Biochemist: The target is an HTH HARE-type domain-containing protein from Bacillales.

Target sequence: MQEEFKLNEQTLKFIIDFERGVESGKCFTIQELVDIFKTSHFHKAKFDTYKKTPNNSMWYAIRRSENWIKVKNGGTYMKK

Starting minibinder sequence: PTEEELDSSLSVLLSETLFENGPKAFLKVLEKVLKEYAKDEEELKMAIKVLEYVLESTIDYYAEEVSEKKAKKVMKKAKKIVKKFQ

Structure prediction before any mutation:
């Protein structure tokens, strides 16, 4: 519960930072964004011990940023 | 399939369905997925384990963004569906 909120905070911060450098029209899957997140300084080693993976958290981060558009079912999103 | 792979696929599928198509569609998709995994006892056990936290997270966001009342109703119905496969 508390652990989930820390992950949610970092994925949101990651997306807000990452999207600033993404050109409009470029597409990513949620898994691709998670893979990039895991290489970023927003990812913490303790998150690897959580039962919950970052895929759910990343999906909501994308939704909350409001700067992405779904282009296919299955989690492909385009930068506005 | 690994736990991480199921988490990834179920998180996206269920979140997209719930937020884009609503609670009735979400519950239909949840049951459809569980019926498919029920073809393999080990896959079903893993799916139920993963759904324990995926459902909570998905529906908690729905409560926050749409309606706490609707989220509580959807969660009760989702738990009843999962119990049918335990």

Structural biologist: Every structure and binding outcome here comes from computational prediction rather than measurement.

Biochemist: What does S15F/E16G do to predicted target engagement?

Structural biologist: Probably much weaker engagement. In the binder's first helix, S15 rests against target W59 and hydrogen-bonds to Y60. Binder E16 forms a salt bridge with target K70 and hydrogen bonds to Y77 and the G74 and G75 backbone. The variant cannot be placed reliably. Glycine removes that carboxylate and tends to destabilize helices, but the bulky phenylalanine may share the blame.

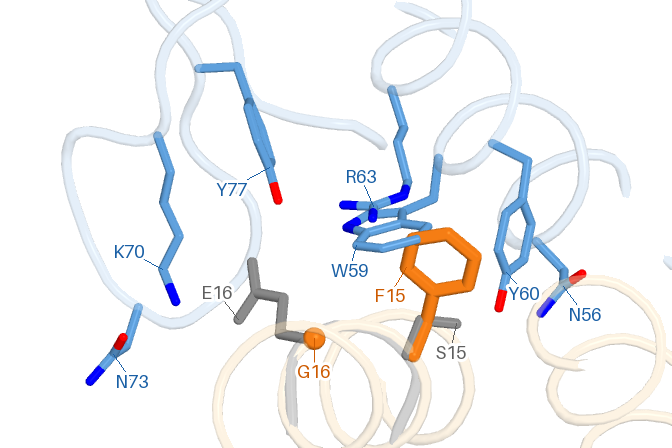
S15F/E16G overlaid on the earlier pose near target W59, Y60 and K70, with old side chains gray, new ones orange and target residues blue. These views use one predicted model apiece and draw its polar contacts as dashes; a bond that most other predictions lack is treated as absent in the text.

Biochemist: Claim: S11N/E16F binds better than the current lead, still the starting design. Agree or disagree?

Structural biologist: Disagree; it is predicted to bind far worse. Binder S11 originally sits against target N56, and again the new pose is too uncertain to interpret. Phenylalanine cannot reproduce the polar bonds of binder E16, a plausible cause, though neither substitution is tested alone.

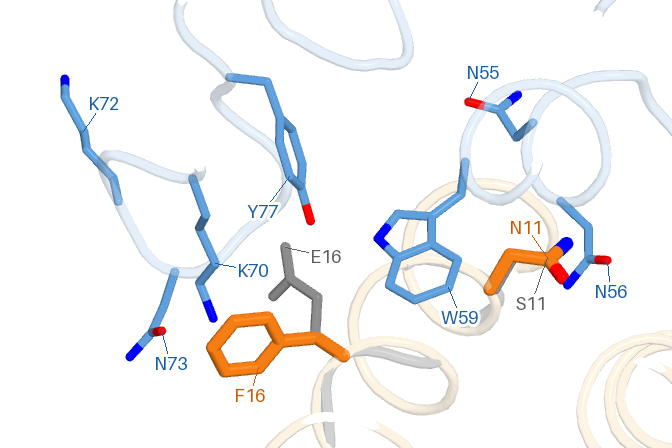
S11N/E16F overlaid on the earlier pose near target N56, W59, K70 and Y77.

Biochemist: What's the verdict on D7E?

Structural biologist: Neutral, with predicted binding about unchanged. The longer acid keeps its hydrogen bond to target T53 and also reaches N55. Binder D60 and E64 gain salt bridges to target K52, while binder S11 loses its packing against target N56. Extra contacts need not bring a net benefit.

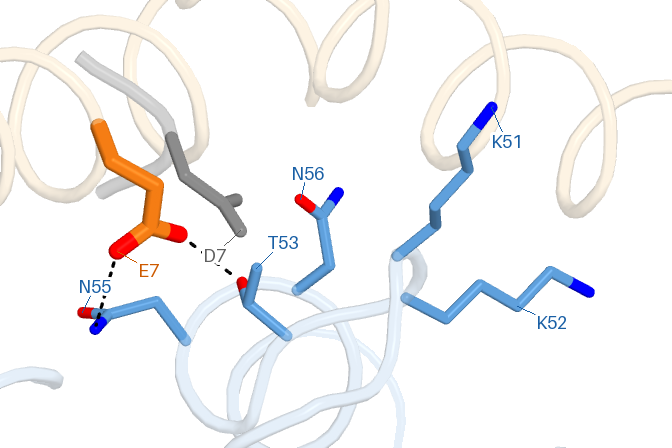
D7E beside target K52, T53 and N55.

Biochemist: Sort Y61N into a bin: stronger binder, weaker binder, or no change.

Structural biologist: A much stronger binder in the predictions, so it becomes the current lead. In the third helix, asparagine preserves tyrosine's hydrogen bond to target N8 and its contact with Y60, and adds a bond to N56. Binder E64 also engages target Y60 now. The compact amide seems to suit this polar patch better than a large ring.

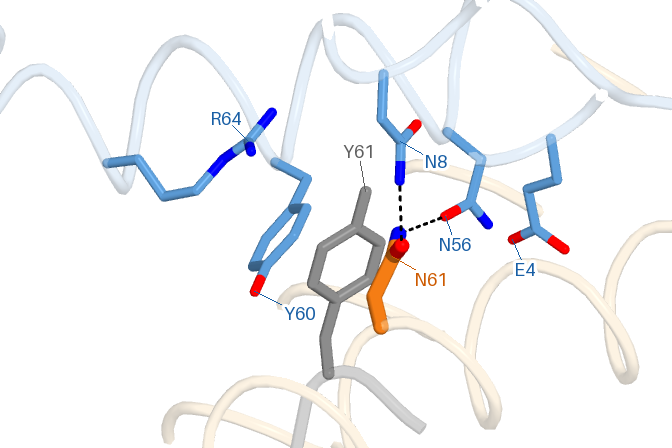
Y61N among target N8, N56 and Y60.

Biochemist: Predict the consequence of F19L/E64M for engagement.

Structural biologist: Probably weaker engagement. Binder F19, in the first helix, lies against target W59, Y60 and R63, and leucine loses Y60. Methionine gives up binder E64's hydrogen bond to that same tyrosine and only grazes it. Either loss could matter.

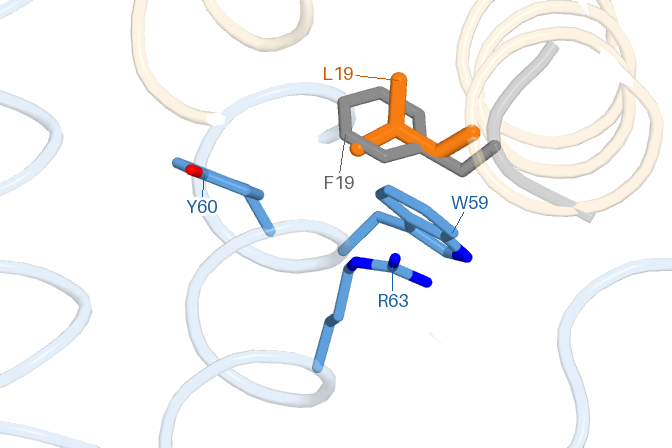
F19L against target W59, Y60 and R63.

Biochemist: Suppose I claim that F19V beats the current lead. Do you agree?

Structural biologist: No; modelled binding is far worse. Valine still touches target W59, Y60 and R63, but binder E64 loses its hold on target Y60, and binder E65 its packing against target R63. A small branched side chain presumably cannot replace the broad face of an aromatic ring.

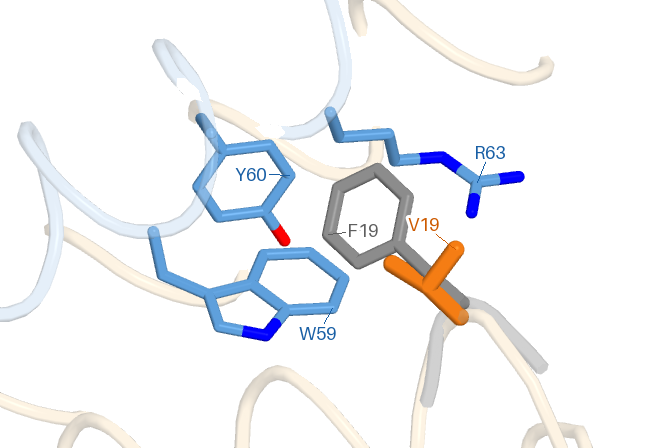
F19V against target W59, Y60 and R63.

Biochemist: And the verdict on Y37N/M46K?

Structural biologist: Favourable: predicted binding improves, and both join Y61N in the current lead. These positions, in the second and third helices, make no lasting target contact before or after. Binder E4 and D7 gain contacts with target T53, and binder S8 with target N55, but the contacts do not explain how either substitution helps.

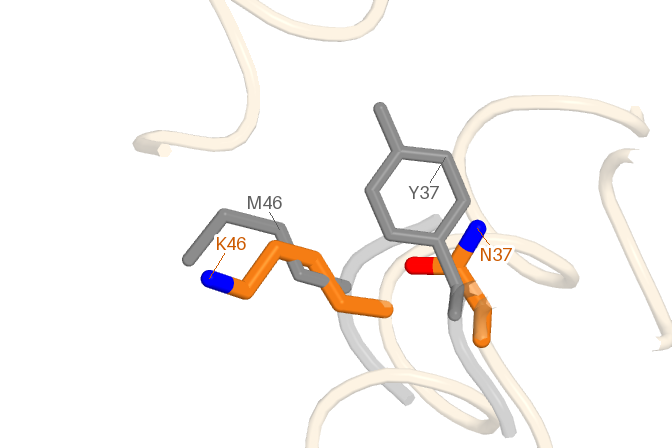
Y37N/M46K, with no target residue close enough to draw.

Biochemist: Which bin takes E16S/T58L: stronger, weaker or no change?

Structural biologist: Weaker, by prediction. Serine stays against target W59 but loses glutamate's hydrogen bonds to G74, G75 and Y77. In the third helix, leucine lacks the hydroxyl of binder T58 and loses its bond to target N56. Both substitutions remove polar bonds, so the cost cannot be assigned to one.

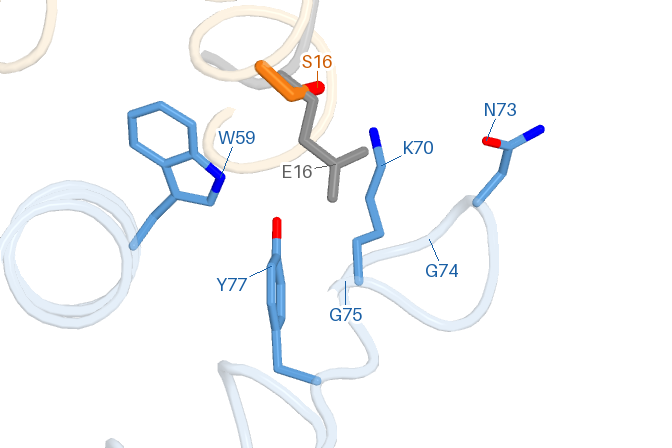
E16S near target W59, G74, G75 and Y77.

Biochemist: How should V12I affect engagement?

Structural biologist: Probably no real change. Binder V12, in the first helix, nestles against target I30 and G74. Isoleucine keeps both and reaches W59, so this site appears to accept an extra carbon without rewarding it.

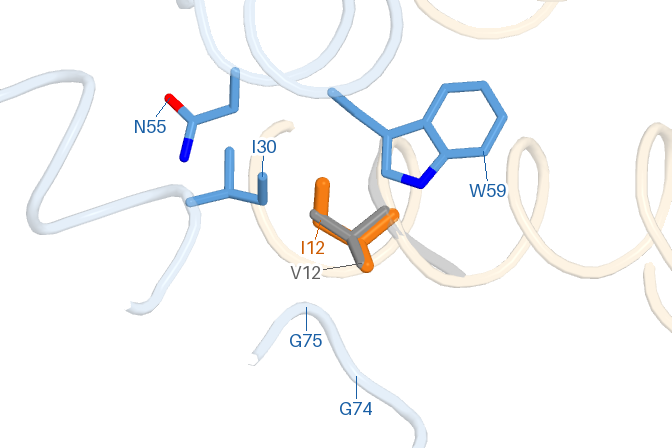
V12I beside target I30, W59 and G74.

Biochemist: Claim: D60P/E65Y is a better binder than the current lead. Agree?

Structural biologist: Disagree; it is computed to be about equal. Neither aspartate nor proline at binder position 60 holds a target contact. Tyrosine trades binder E65's salt bridge with target R63 for a hydrogen bond, still lying against the arginine but leaving Y60. That charge pairing looks replaceable.

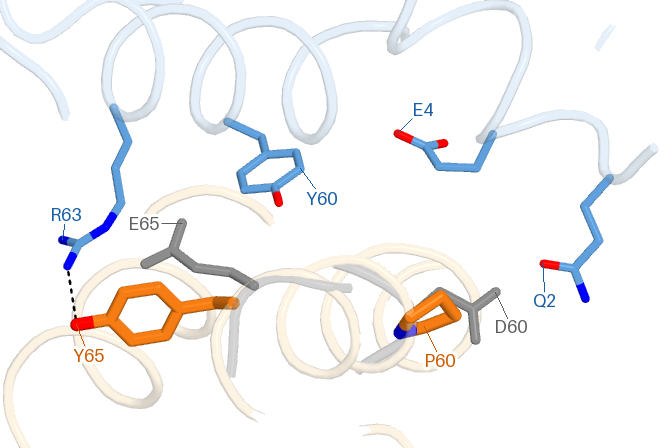
D60P/E65Y with target E4, Y60 and R63.

Biochemist: What's your verdict on F19I?

Structural biologist: Unfavourable, with far weaker predicted binding. Isoleucine keeps target W59 and R63 but loses Y60. That loss cannot be the whole story, since valine keeps the contact and also fares badly. Leucine, valine and isoleucine all lack a flat ring, which likely fits these aromatic and arginine side chains better.

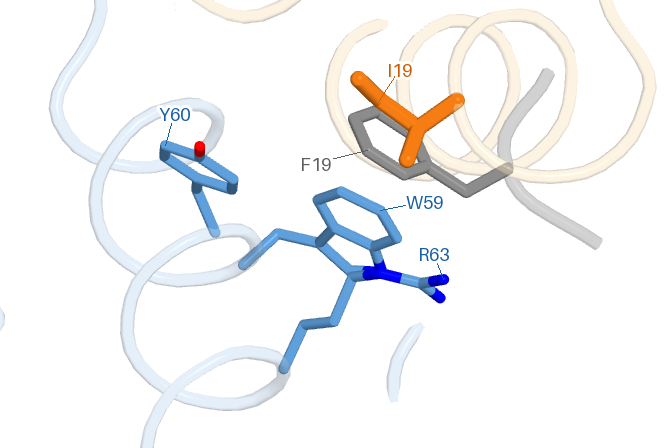
F19I against target W59, Y60 and R63.

Biochemist: Sort D7A/D60Y: stronger, weaker or no change.

Structural biologist: No appreciable change is expected. Alanine still touches target T53 but gives up aspartate's hydrogen bonds, while the new tyrosine reaches target M1 and E4. Either those bonds matter little or the new packing offsets their loss.

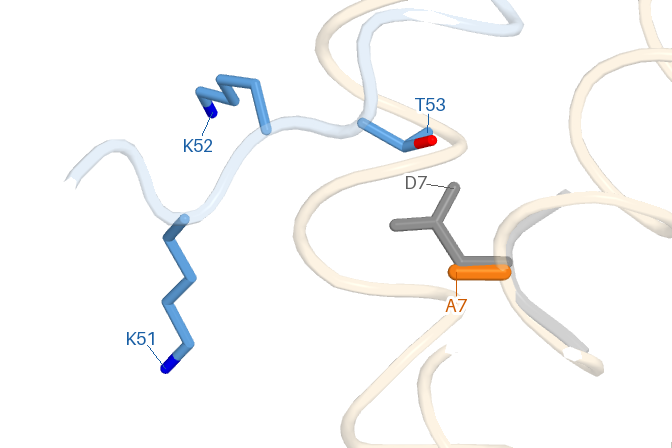
D7A near target K51, K52 and T53.

Biochemist: Predict what S8N does to engagement.

Structural biologist: Probably weaker engagement. Binder S8, in the first helix, hydrogen-bonds to target Q31 and touches N55. Asparagine touches both but moves its bond to N55, and binder E4 loses target T53. The larger side chain may fit less comfortably here.

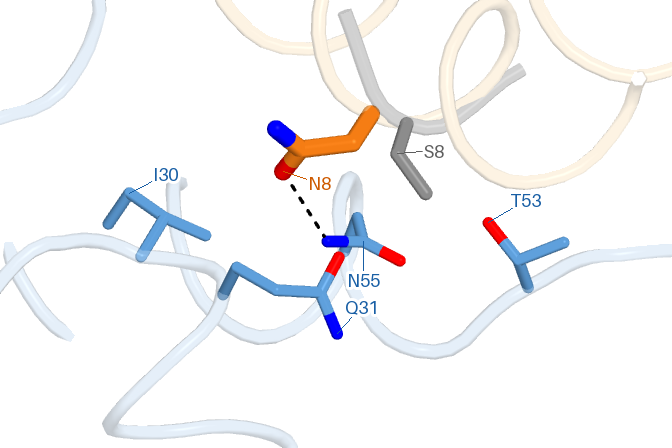
S8N beside target Q31, T53 and N55.

Biochemist: Agree or disagree: N61D improves on the current lead.

Structural biologist: Disagree; predicted binding is worse. Aspartate keeps target N8 and Y60 and even gains a salt bridge with K52, but loses the hydrogen bond to N56. Tyrosine lacks that bond too, which suggests that asparagine's amide, able both to donate and to accept, is well placed to make it.

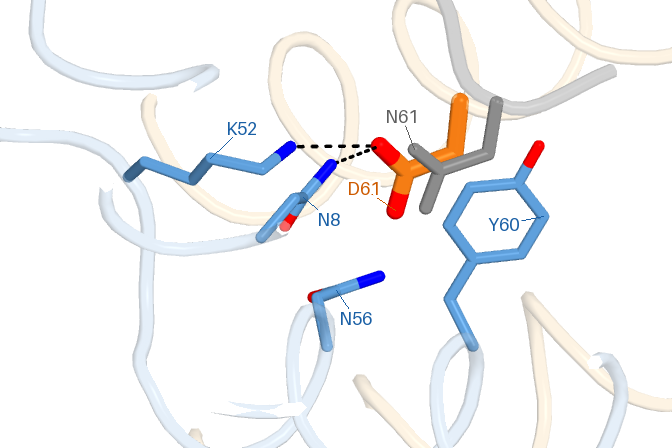
N61D among target N8, K52, N56 and Y60.

Biochemist: What's the verdict on D7E/S8A?

Structural biologist: Neutral in the predictions. Glutamate shifts its hydrogen bonding from target T53 to N55 and the N56 backbone. Alanine loses serine's bond to target Q31 but stays against N55. Small size may matter more than that bond at binder position 8, although the glutamate could be compensating.

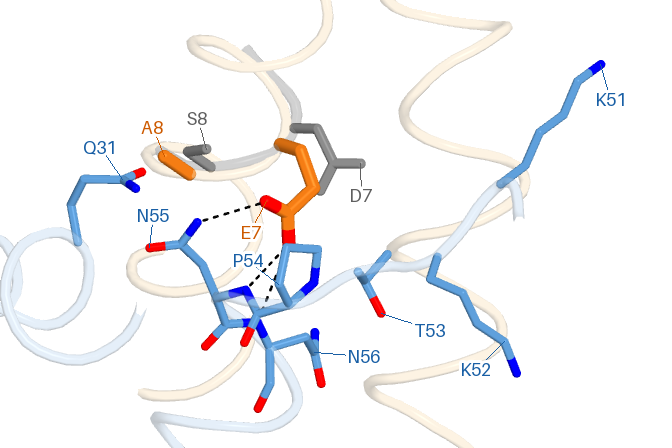
D7E/S8A near target Q31, T53, N55 and N56.

Biochemist: Where does E20F/E65D fall: stronger, weaker or no change?

Structural biologist: Essentially no change in computed binding. In the first helix, phenylalanine replaces binder E20's salt bridge to target K70 with packing against K70 and W59, possibly an even trade. Aspartate at binder position 65 preserves the salt bridge to target R63 and the contact with Y60.

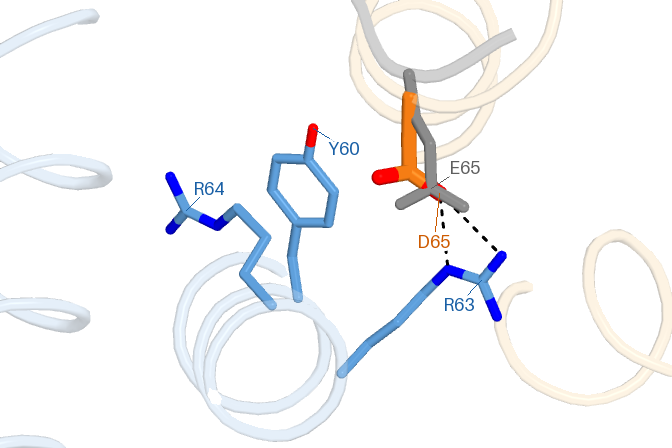
E65D beside target Y60, R63 and R64.

Biochemist: What consequence do you expect from D60H?

Structural biologist: Probably no change in engagement. Where aspartate has no stable partner, histidine rests against target E4 and F5. As with tyrosine here, added contact near the target's N terminus brings no evident gain.

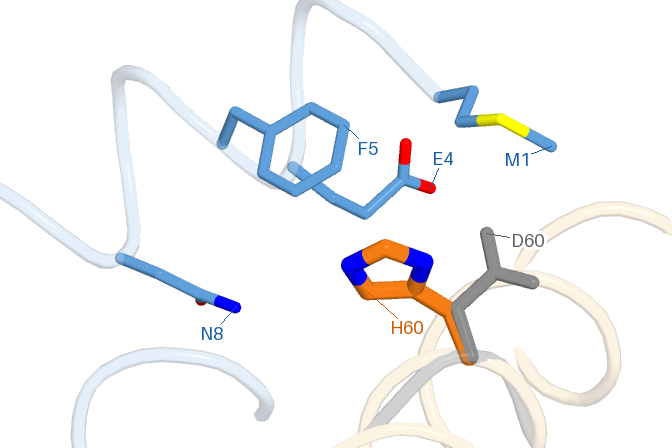
D60H near target M1, E4 and F5.

Biochemist: Which design comes out best overall?

Structural biologist: The one carrying Y37N/M46K/Y61N, which is predicted to bind far better than the start and has a confidently modelled interface.

Its sequence: PTEEELDSSLSVLLSETLFENGPKAFLKVLEKVLKENAKDEEELKKAIKVLEYVLESTIDNYAEEVSEKKAKKVMKKAKKIVKKFQ

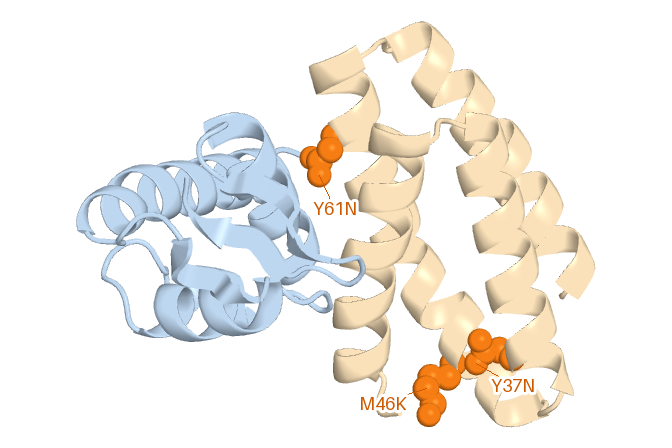
The whole final complex, with the target pale blue, the binder pale orange and the Y37N/M46K/Y61N side chains as orange spheres.

Biochemist: So what does this target want from a binder?

Structural biologist: The predictions favor an interface carried by the binder's first and third helices. The first wants an aromatic ring at position 19 against target W59, Y60 and R63, a small residue at binder position 8, and valine or isoleucine at 12. Glutamate at 16, bonding to target G74, G75 and Y77, also looks important, though it is only ever replaced alongside another substitution.

In the third helix, they favor asparagine at 61, linking target N8 and N56, and probably the hydrogen bonds of binder T58 and E64. Away from the interface, binder N37 and K46 are favored as a pair. Binder positions 7, 20, 60 and 65 tolerate the alternatives tried. The predictions argue against aliphatic replacements at 19, stripping the carboxylate from 16, asparagine at 8, and tyrosine or aspartate at 61.